# Editing a nanobody against a ubiquitin-like domain from Bangiophyceae

The surface covered by the nanobody comprised an exposed strand, the end of a neighbouring helix and the adjoining loops of the target, a ubiquitin-like domain-containing protein from Bangiophyceae. All structures and effects on binding described here came from prediction, not laboratory measurement.

Target sequence: MIDVICDDRLGVKLRVRCNPDDTIADLKKLIAAQTGTRAEKLRIQKFYTVYKDHIMLSDYEIKHGTEVEIYYD

Starting nanobody: QVQLQESGGGLVQAGSSLRLACAATGSIFNPSIMGWYRQAPGKQRGMVAIISLFGITEYADSVKGRFTISRDNAKNTVYLQMNSLKPEDTATYYCHAVLLEVTRSSVRRYDYWGQGTQVTVSS

Co-folded model of the target and the binder:
């Protein structure tokens, strides 16, 4: 289990517990369940890299304590 | 570890307004759900209003149209605007916060409660 820090840069900061072999789509589902929003409304990125749904967290080198940006459409 | 600090209760006449506030401290992370519950003497504690992190609200039927819940995520604070107060709104109002930890296989729920603030509405 790793903790990923999700920050919307507008005052929301979340700790999400997940596995390194979860996909970005799985992470979106966990965020959605934790926040009461819809996973398909979420975009996750770090700097200029928008993370693709089918890729594992570990493949993006997302580790325990990694901070990612979340956006809502 | 989350601590809830309530303010804004008091004694008012029927038809008046009050605004309750509750700040969550002790964590940099926002609770998934915040809300207000109330309990009058001899009654069960009941939901008044709840709000999700992104603004989805639910109200008890008895307060719809009169009460408005809102949330400032940057301040980690929830508000209850109570208009057109009636004597039957008299109760202790408790702030409530829910942290959810959701994994692919489990849901863990942590509930935090304030100490309560008294609202008394006289006729």
């Amino acid at each position: 289990m790793i903790d990923v820090i999700c920050d919307d840069r507008l005052g929301v900061k979340l700790r999400v517990r997940c596995n390194p072999d979860d996909t970005i789509a799985d992470l979106k589902k966990l965020i959605a369940a934790q926040t009461g929003t819809r996973a398909e409304k979420l975009r996750i990125q770090k700097f200029y890299t928008v993370y693709k749904d089918h890729i594992m967290l570990s493949d993006y080198e997302i580790k325990h304590g990694t901070e990612v940006e979340i956006y809502y459409d | 570890q989350v601590q809830l600090q309530e303010s804004g209760g008091g004694l008012v006449q029927a038809g008046s307004s009050l605004r309750l506030a509750c700040a969550a401290t002790g964590s940099i992370f926002n609770p998934s759900i915040m809300g207000w519950y109330r309990q009058a003497p001899g009654k069960q504690r009941g939901m008044v209003a709840i709000i999700s992190l992104f603004g989805i609200t639910e109200y008890a039927d008895s307060v719809k149209g009169r009460f408005t819940i809102s949330r400032d995520n940057a301040k980690n604070t929830v508000y209850l605007q109570m208009n057109s107060l009636k004597p039957e709104d008299t109760a202790t109002y408790y702030c409530h916060a829910v942290l959810l930890e959701v994994t692919r296989s489990s849901v863990r729920r942590y509930d935090y409660w304030g100490q309560g603030t008294q609202v008394t509405v006289s006729s």

Residues were numbered sequentially along each chain, without an antibody numbering scheme. Initially, the binder's CDR1 loop lay along the target strand at Lys13 to Arg15, CDR2 sat between the target's Val12 and Thr35, and CDR3 reached from the helix towards the target's Arg17 and Asp22. Each design was built on and compared with the best so far, called the template. All edits were in the binder.

## 1. Positions 52 and 104

With serine 52 to tryptophan and arginine 104 to phenylalanine, the predicted interface was far better than that of the starting template. In CDR2, Ser52 had only grazed the target's Thr35, whereas the broad tryptophan ring covered Gln34, Thr35 and Gly36. In CDR3, position 104 gave up a salt bridge to the target's Asp22 and settled against Asp26, Lys29 and Leu30 on the helix. The binder's Phe54 also gained a backbone hydrogen bond with the target's Thr35. Both rings plausibly buried more surface, although this design could not separate their contributions. Both were carried forward.

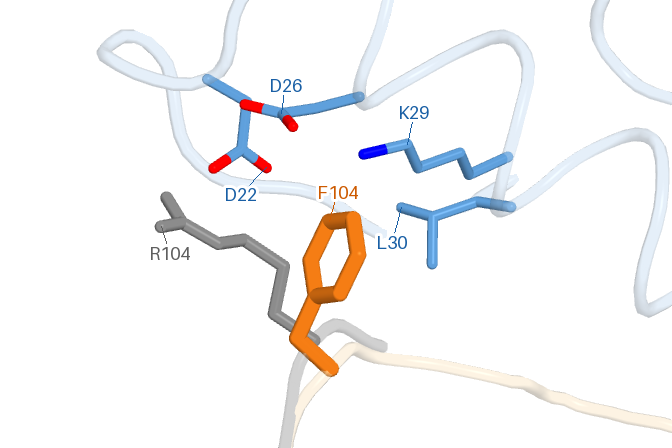
Arginine 104 to phenylalanine, with the old side chain in gray, the new one in orange and the target's Asp22, Asp26, Lys29 and Leu30 in blue. Each close-up shows one of several predicted models, with close polar atoms joined by dashes; the description keeps to bonds found in a majority of the models.

## 2. Position 54

After phenylalanine 54 to leucine, the modelled interface was about as stable as before. Leucine no longer reached the target's Val12, but kept the contacts with Thr35, Thr37 and Tyr72 and the backbone hydrogen bond to Thr35. A smaller hydrophobic side chain apparently sufficed here. The template was unchanged.

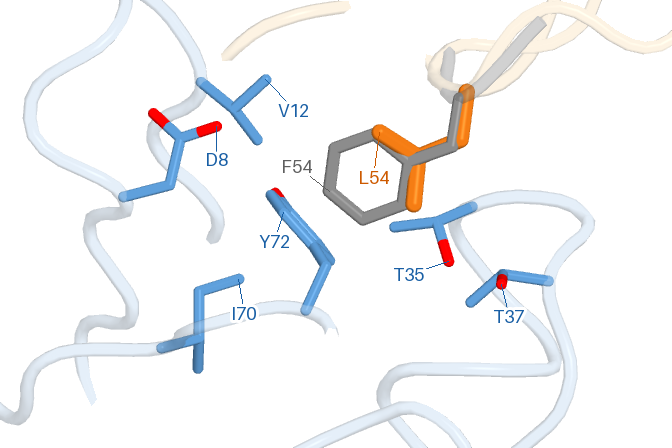
Phenylalanine 54 to leucine, beside the target's Val12, Thr35, Thr37 and Tyr72.

## 3. Positions 28 and 53

The design combining isoleucine 28 to serine with leucine 53 to glutamate was predicted to be a far weaker binder. Ile28 had rested on the target's Lys13, and Leu53 on Val12, Leu14 and Thr35. The variant could not be placed reliably on the target. A charge in that largely nonpolar patch may have been costly, but the serine could also have contributed. Neither edit was kept.

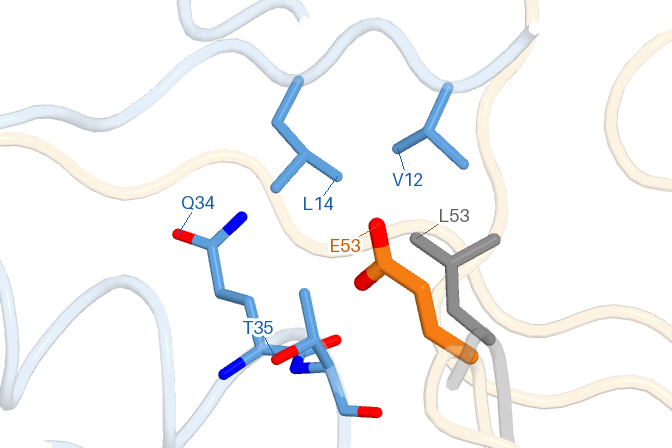
Leucine 53 to glutamate, laid onto the template's pose, with the target's Val12, Leu14, Gln34 and Thr35.

## 4. Positions 28 and 29

The prediction for isoleucine 28 to valine with phenylalanine 29 to leucine was, in short, far worse. Valine scarcely reached the target's Lys13, and leucine retained Leu14 and Arg15 but lost the ring's contacts with Ile5 and Lys13. The binder's Trp52 contact and Leu100 hydrogen bond with the target's Gln34 also disappeared. Shrinking both residues probably left the strand poorly covered, and the template stood.

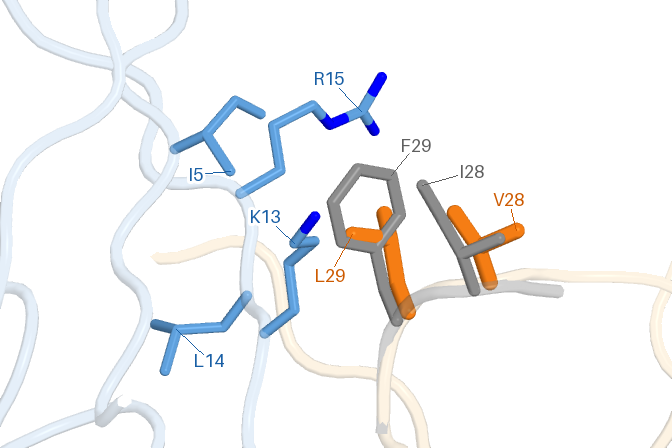
Isoleucine 28 to valine and phenylalanine 29 to leucine, against the target's Ile5, Lys13, Leu14 and Arg15.

## 5. Positions 29 and 30

Phenylalanine 29 to tyrosine and asparagine 30 to serine gave a better predicted interface than the template's. Tyrosine preserved the ring's packing on the target's Ile5, Lys13, Leu14 and Arg15. Serine lost asparagine's hydrogen bond to the target's Gly11 backbone, but kept the backbone and side-chain bonds to the Lys13 backbone and added contact with Val12. The compact serine may have fitted the strand more closely, though neither edit was tested alone. This design became the template.

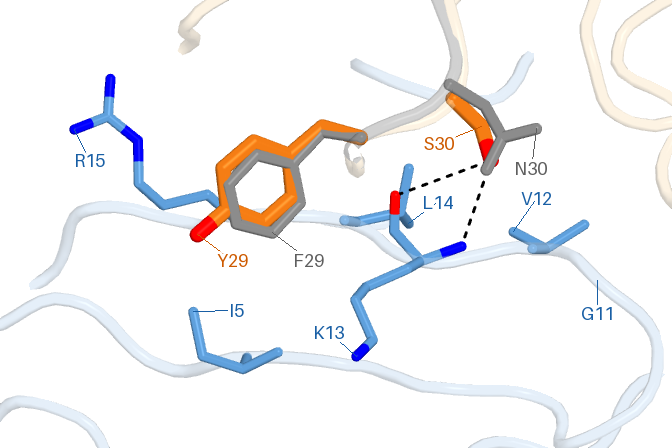
Phenylalanine 29 to tyrosine and asparagine 30 to serine, along the target's Ile5 and Gly11 to Arg15.

## 6. Position 52

Reverting tryptophan 52 to serine left the modelled interface far less stable. Coverage of the target's Gln34 to Gly36 shrank to a marginal touch on Thr35. The binder's Phe54 lost its hydrogen bond to the target's Thr35 and its contact with Tyr72, and the binder's Ile56 left the target's Gly36. New packing of the binder's Leu100 on the target's Gln34 did not compensate. This single edit isolated the value of the tryptophan, which seemed to seat CDR2 against the helix end and was retained.

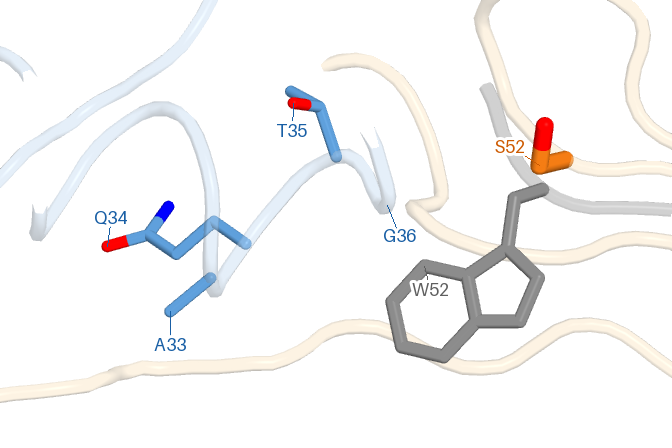
Tryptophan 52 to serine, next to the target's Ala33, Gln34, Thr35 and Gly36.

## 7. Position 54

On the newer template, phenylalanine 54 to leucine was predicted to bind about equally well. Leucine again lost the target's Val12 while holding Thr35, Thr37 and Tyr72, and the binder's Ser30 gained a hydrogen bond to the target's Gly11 backbone. The ring thus appeared dispensable in both backgrounds, but with no gain, phenylalanine stayed.

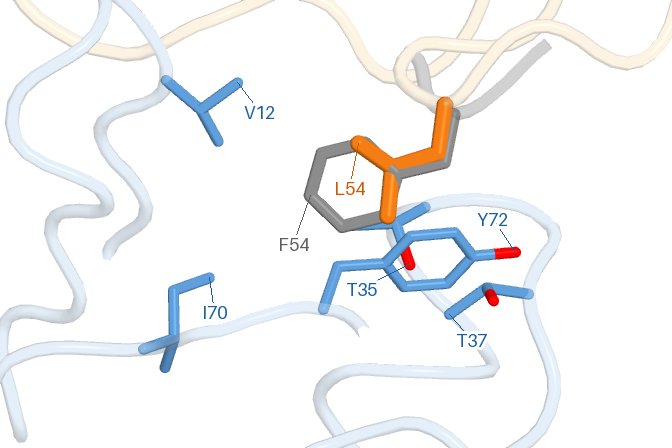
Phenylalanine 54 to leucine, with the target's Val12, Thr35, Thr37, Ile70 and Tyr72.

## 8. Positions 30 and 53

Serine 30 to aspartate with leucine 53 to asparagine could be summed up as far worse in prediction. No dependable binding arrangement emerged. Ser30 had bonded to the target's Lys13 backbone, and Leu53 had covered Val12, Leu14 and Thr35. Aspartate normally cannot donate a side-chain hydrogen bond as serine does, and asparagine is a poor partner for nonpolar surface, so either could have been responsible. Both were discarded.

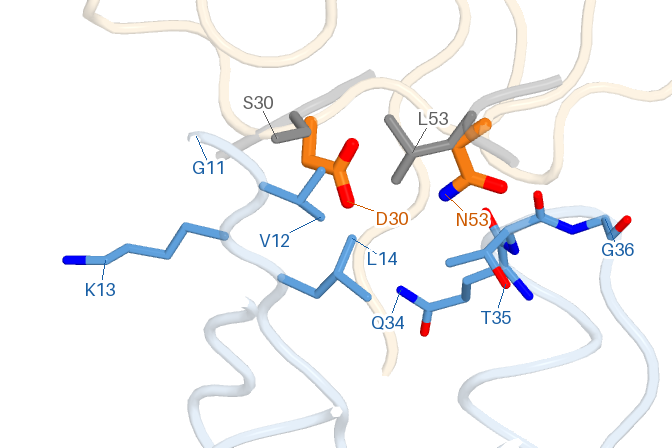
Serine 30 to aspartate and leucine 53 to asparagine, laid onto the template's pose, near the target's Gly11 to Leu14 and Gln34 to Gly36.

## 9. Position 53

For leucine 53 to valine, the predicted interface was better than the template's. Valine kept the target's Val12 and Thr35 but no longer reached Leu14. The binder's Leu100 gained packing on the target's Gln34, while the binder's Phe54 lost its hydrogen bond to the target's Thr35 and its Ile56 drew away from the target's Gly36. These mixed changes did not readily explain the gain, though a shorter hydrophobic side chain may have fitted more comfortably. Valine entered the template.

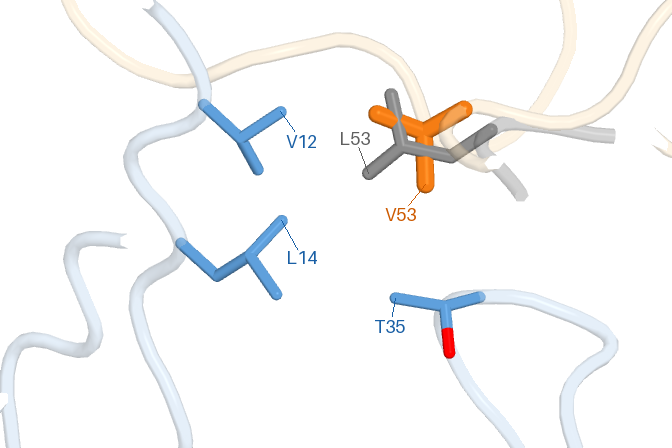
Leucine 53 to valine, among the target's Val12, Leu14 and Thr35.

## 10. Positions 28 and 54

Following isoleucine 28 to tyrosine and phenylalanine 54 to proline, the modelled interface was far less stable. Tyrosine rested on the target's Lys13, which Ile28 by then only brushed, and the binder's framework Asn73 gained contact with the target's Gly11. Proline kept the target's Thr35 and Thr37 but exchanged Val12 and Ile70 for Tyr72. Since leucine had lost Val12 harmlessly, proline's constraint on the backbone was a likelier cause, although the tyrosine could not be excluded. Neither was adopted.

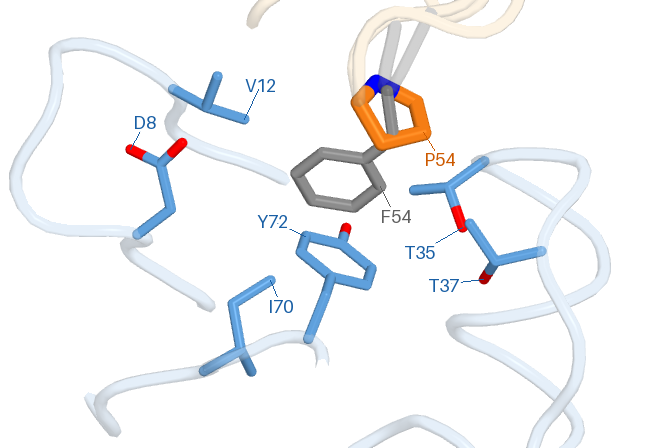
Phenylalanine 54 to proline, beside the target's Val12, Thr35, Thr37, Ile70 and Tyr72.

## 11. Positions 29 and 30

Tyrosine 29 to alanine together with serine 30 to tryptophan made a far weaker predicted binder. Its position on the target was uncertain. Alanine removed the ring that had spanned the target's Ile5 and Lys13 to Arg15, and tryptophan put bulk where serine had approached the Lys13 backbone. Either might have disrupted CDR1, and the template remained.

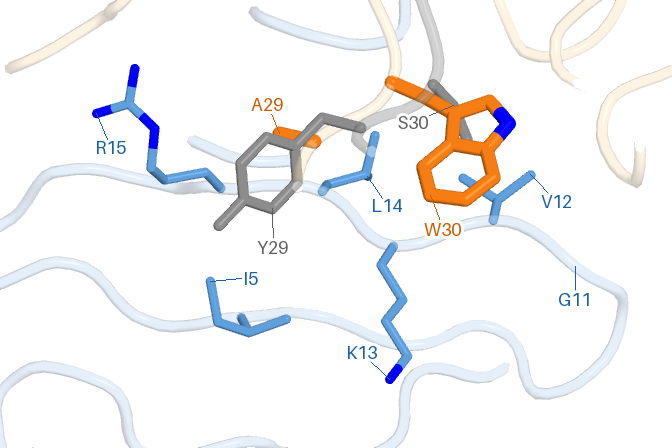
Tyrosine 29 to alanine and serine 30 to tryptophan, with the target's Ile5 and Gly11 to Arg15.

## 12. Position 29

In a word, the prediction for tyrosine 29 to threonine was worse. Threonine formed hydrogen bonds to the backbone of the target's Lys13 and Arg15, but the ring's packing was gone, as was the backbone bond from the binder's Val102 to the target's Gln34. Polar contacts apparently could not replace broad aromatic coverage, so tyrosine was kept.

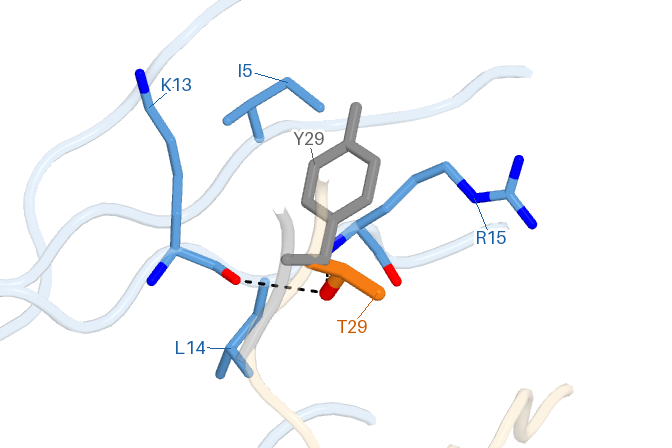
Tyrosine 29 to threonine, against the target's Ile5, Lys13, Leu14 and Arg15.

## 13. Positions 29 and 56

With tyrosine 29 to proline and isoleucine 56 to valine, the predicted interface was far worse than the template's. No trustworthy complex was obtained. Ile56 had made only glancing contact with the target's Gly36, so suspicion fell mainly on proline, which removed the ring from the target strand and could have distorted CDR1. Both edits were dropped.

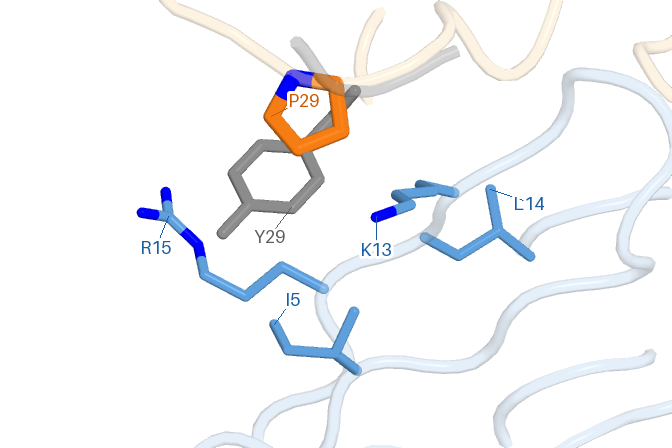
Tyrosine 29 to proline, with the target's Ile5, Lys13, Leu14 and Arg15.

## 14. Positions 30 and 104

The modelled interface after serine 30 to alanine and phenylalanine 104 to tyrosine was less stable. Alanine kept the contact with the target's Val12 and the backbone pairing with Lys13, but lacked serine's hydroxyl bond. Tyr104 withdrew from the target's Asp26 and Lys29 and only skimmed Leu30, perhaps because its hydroxyl was hard to accommodate. Either loss could have mattered, and the template was retained.

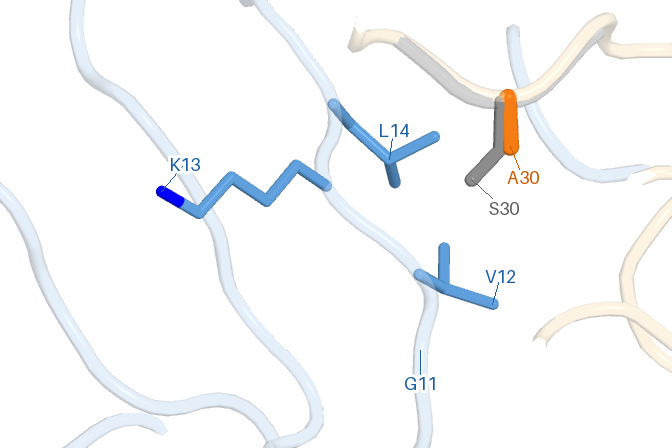
Serine 30 to alanine, beside the target's Gly11, Val12, Lys13 and Leu14.

## 15. Positions 30 and 100

The design carrying serine 30 to phenylalanine and leucine 100 to isoleucine was expected to bind far more weakly. Phe30 still met the target's Val12 and paired with the Lys13 backbone, but the side-chain hydrogen bond was again missing. Ile100 kept its backbone bond to the target's Gln34 without packing on it, and the binder's Phe104 lost the target's Lys29. The edits may have loosened CDR1 and CDR3 together; neither was kept.

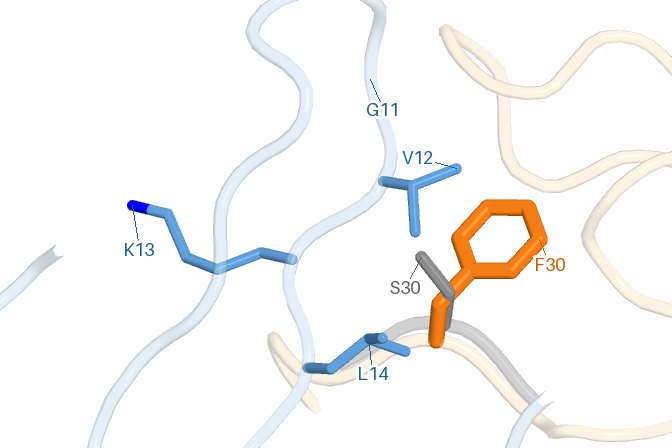
Serine 30 to phenylalanine, beside the target's Gly11, Val12, Lys13 and Leu14.

## 16. Positions 102 and 104

Put simply, valine 102 to leucine with phenylalanine 104 to leucine was predicted to be worse. Leu102 still lay on the target's Ala33 and Gln34 but lost the backbone hydrogen bond to Gln34. Leu104 touched the target's Asp26 and Leu30 but not Lys29. Preserving hydrophobicity without shape seemed insufficient along the helix, although the two effects were not separated. The template stayed as it was.

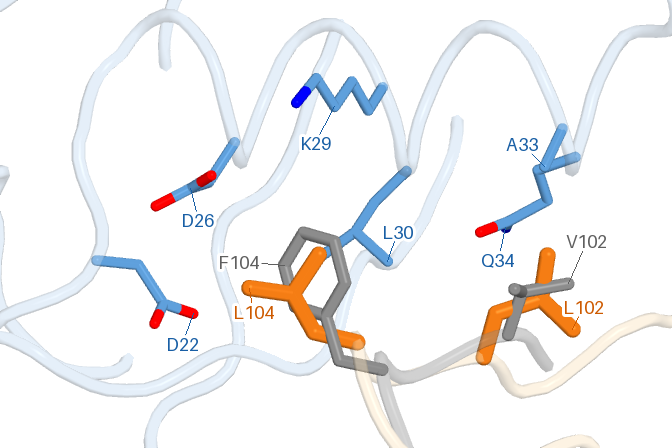
Valine 102 to leucine and phenylalanine 104 to leucine, with the target's Asp26, Lys29, Leu30, Ala33 and Gln34.

## The best design and the target's preferences

Design 9 was the best overall, with a confidently predicted interface far better than the starting one. It carried Tyr29, Ser30, Trp52, Val53 and Phe104.

Final nanobody: QVQLQESGGGLVQAGSSLRLACAATGSIYSPSIMGWYRQAPGKQRGMVAIIWVFGITEYADSVKGRFTISRDNAKNTVYLQMNSLKPEDTATYYCHAVLLEVTFSSVRRYDYWGQGTQVTVSS

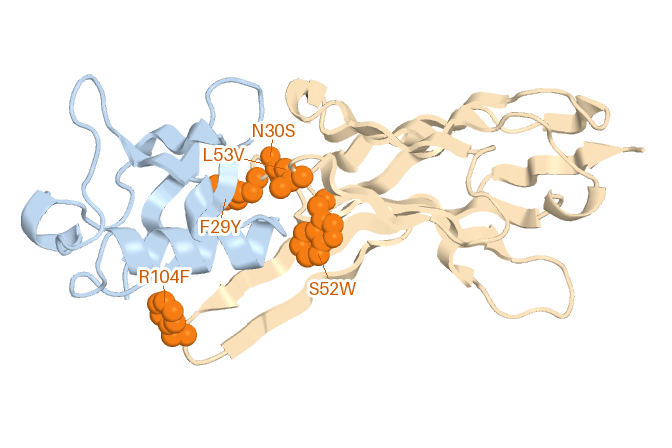
The final complex, with the target in pale blue, the binder in pale orange and the side chains that differ from the start as orange spheres.

Along the target strand, the predictions favored an aromatic ring at binder position 29, covering Ile5 and Lys13 to Arg15, and a small hydrogen-bond donor at position 30, facing the Lys13 backbone. In CDR2 they favored tryptophan at 52 over the target's Thr35 and Gly36, a compact hydrophobic residue at 53 against Val12 and Thr35, and either phenylalanine or leucine at 54. On the helix, the best design placed the binder's Leu100 and Val102 against the target's Gln34, and its Phe104 against Asp26, Lys29 and Leu30. The binder's Ser32 hydrogen bond to the target's Gln34, Glu101 salt bridge to Arg15 and Thr103 contacts with Met1 and Arg17 were also present, but never tested by an edit.

The clearest things to avoid, according to single edits, were replacing the ring at binder position 29 or 52 with a small polar residue. Paired edits argued less directly against polar or charged residues at 53, bulk or charge at 30, proline at 29 or 54, and even conservative changes at 100, 102 and 104.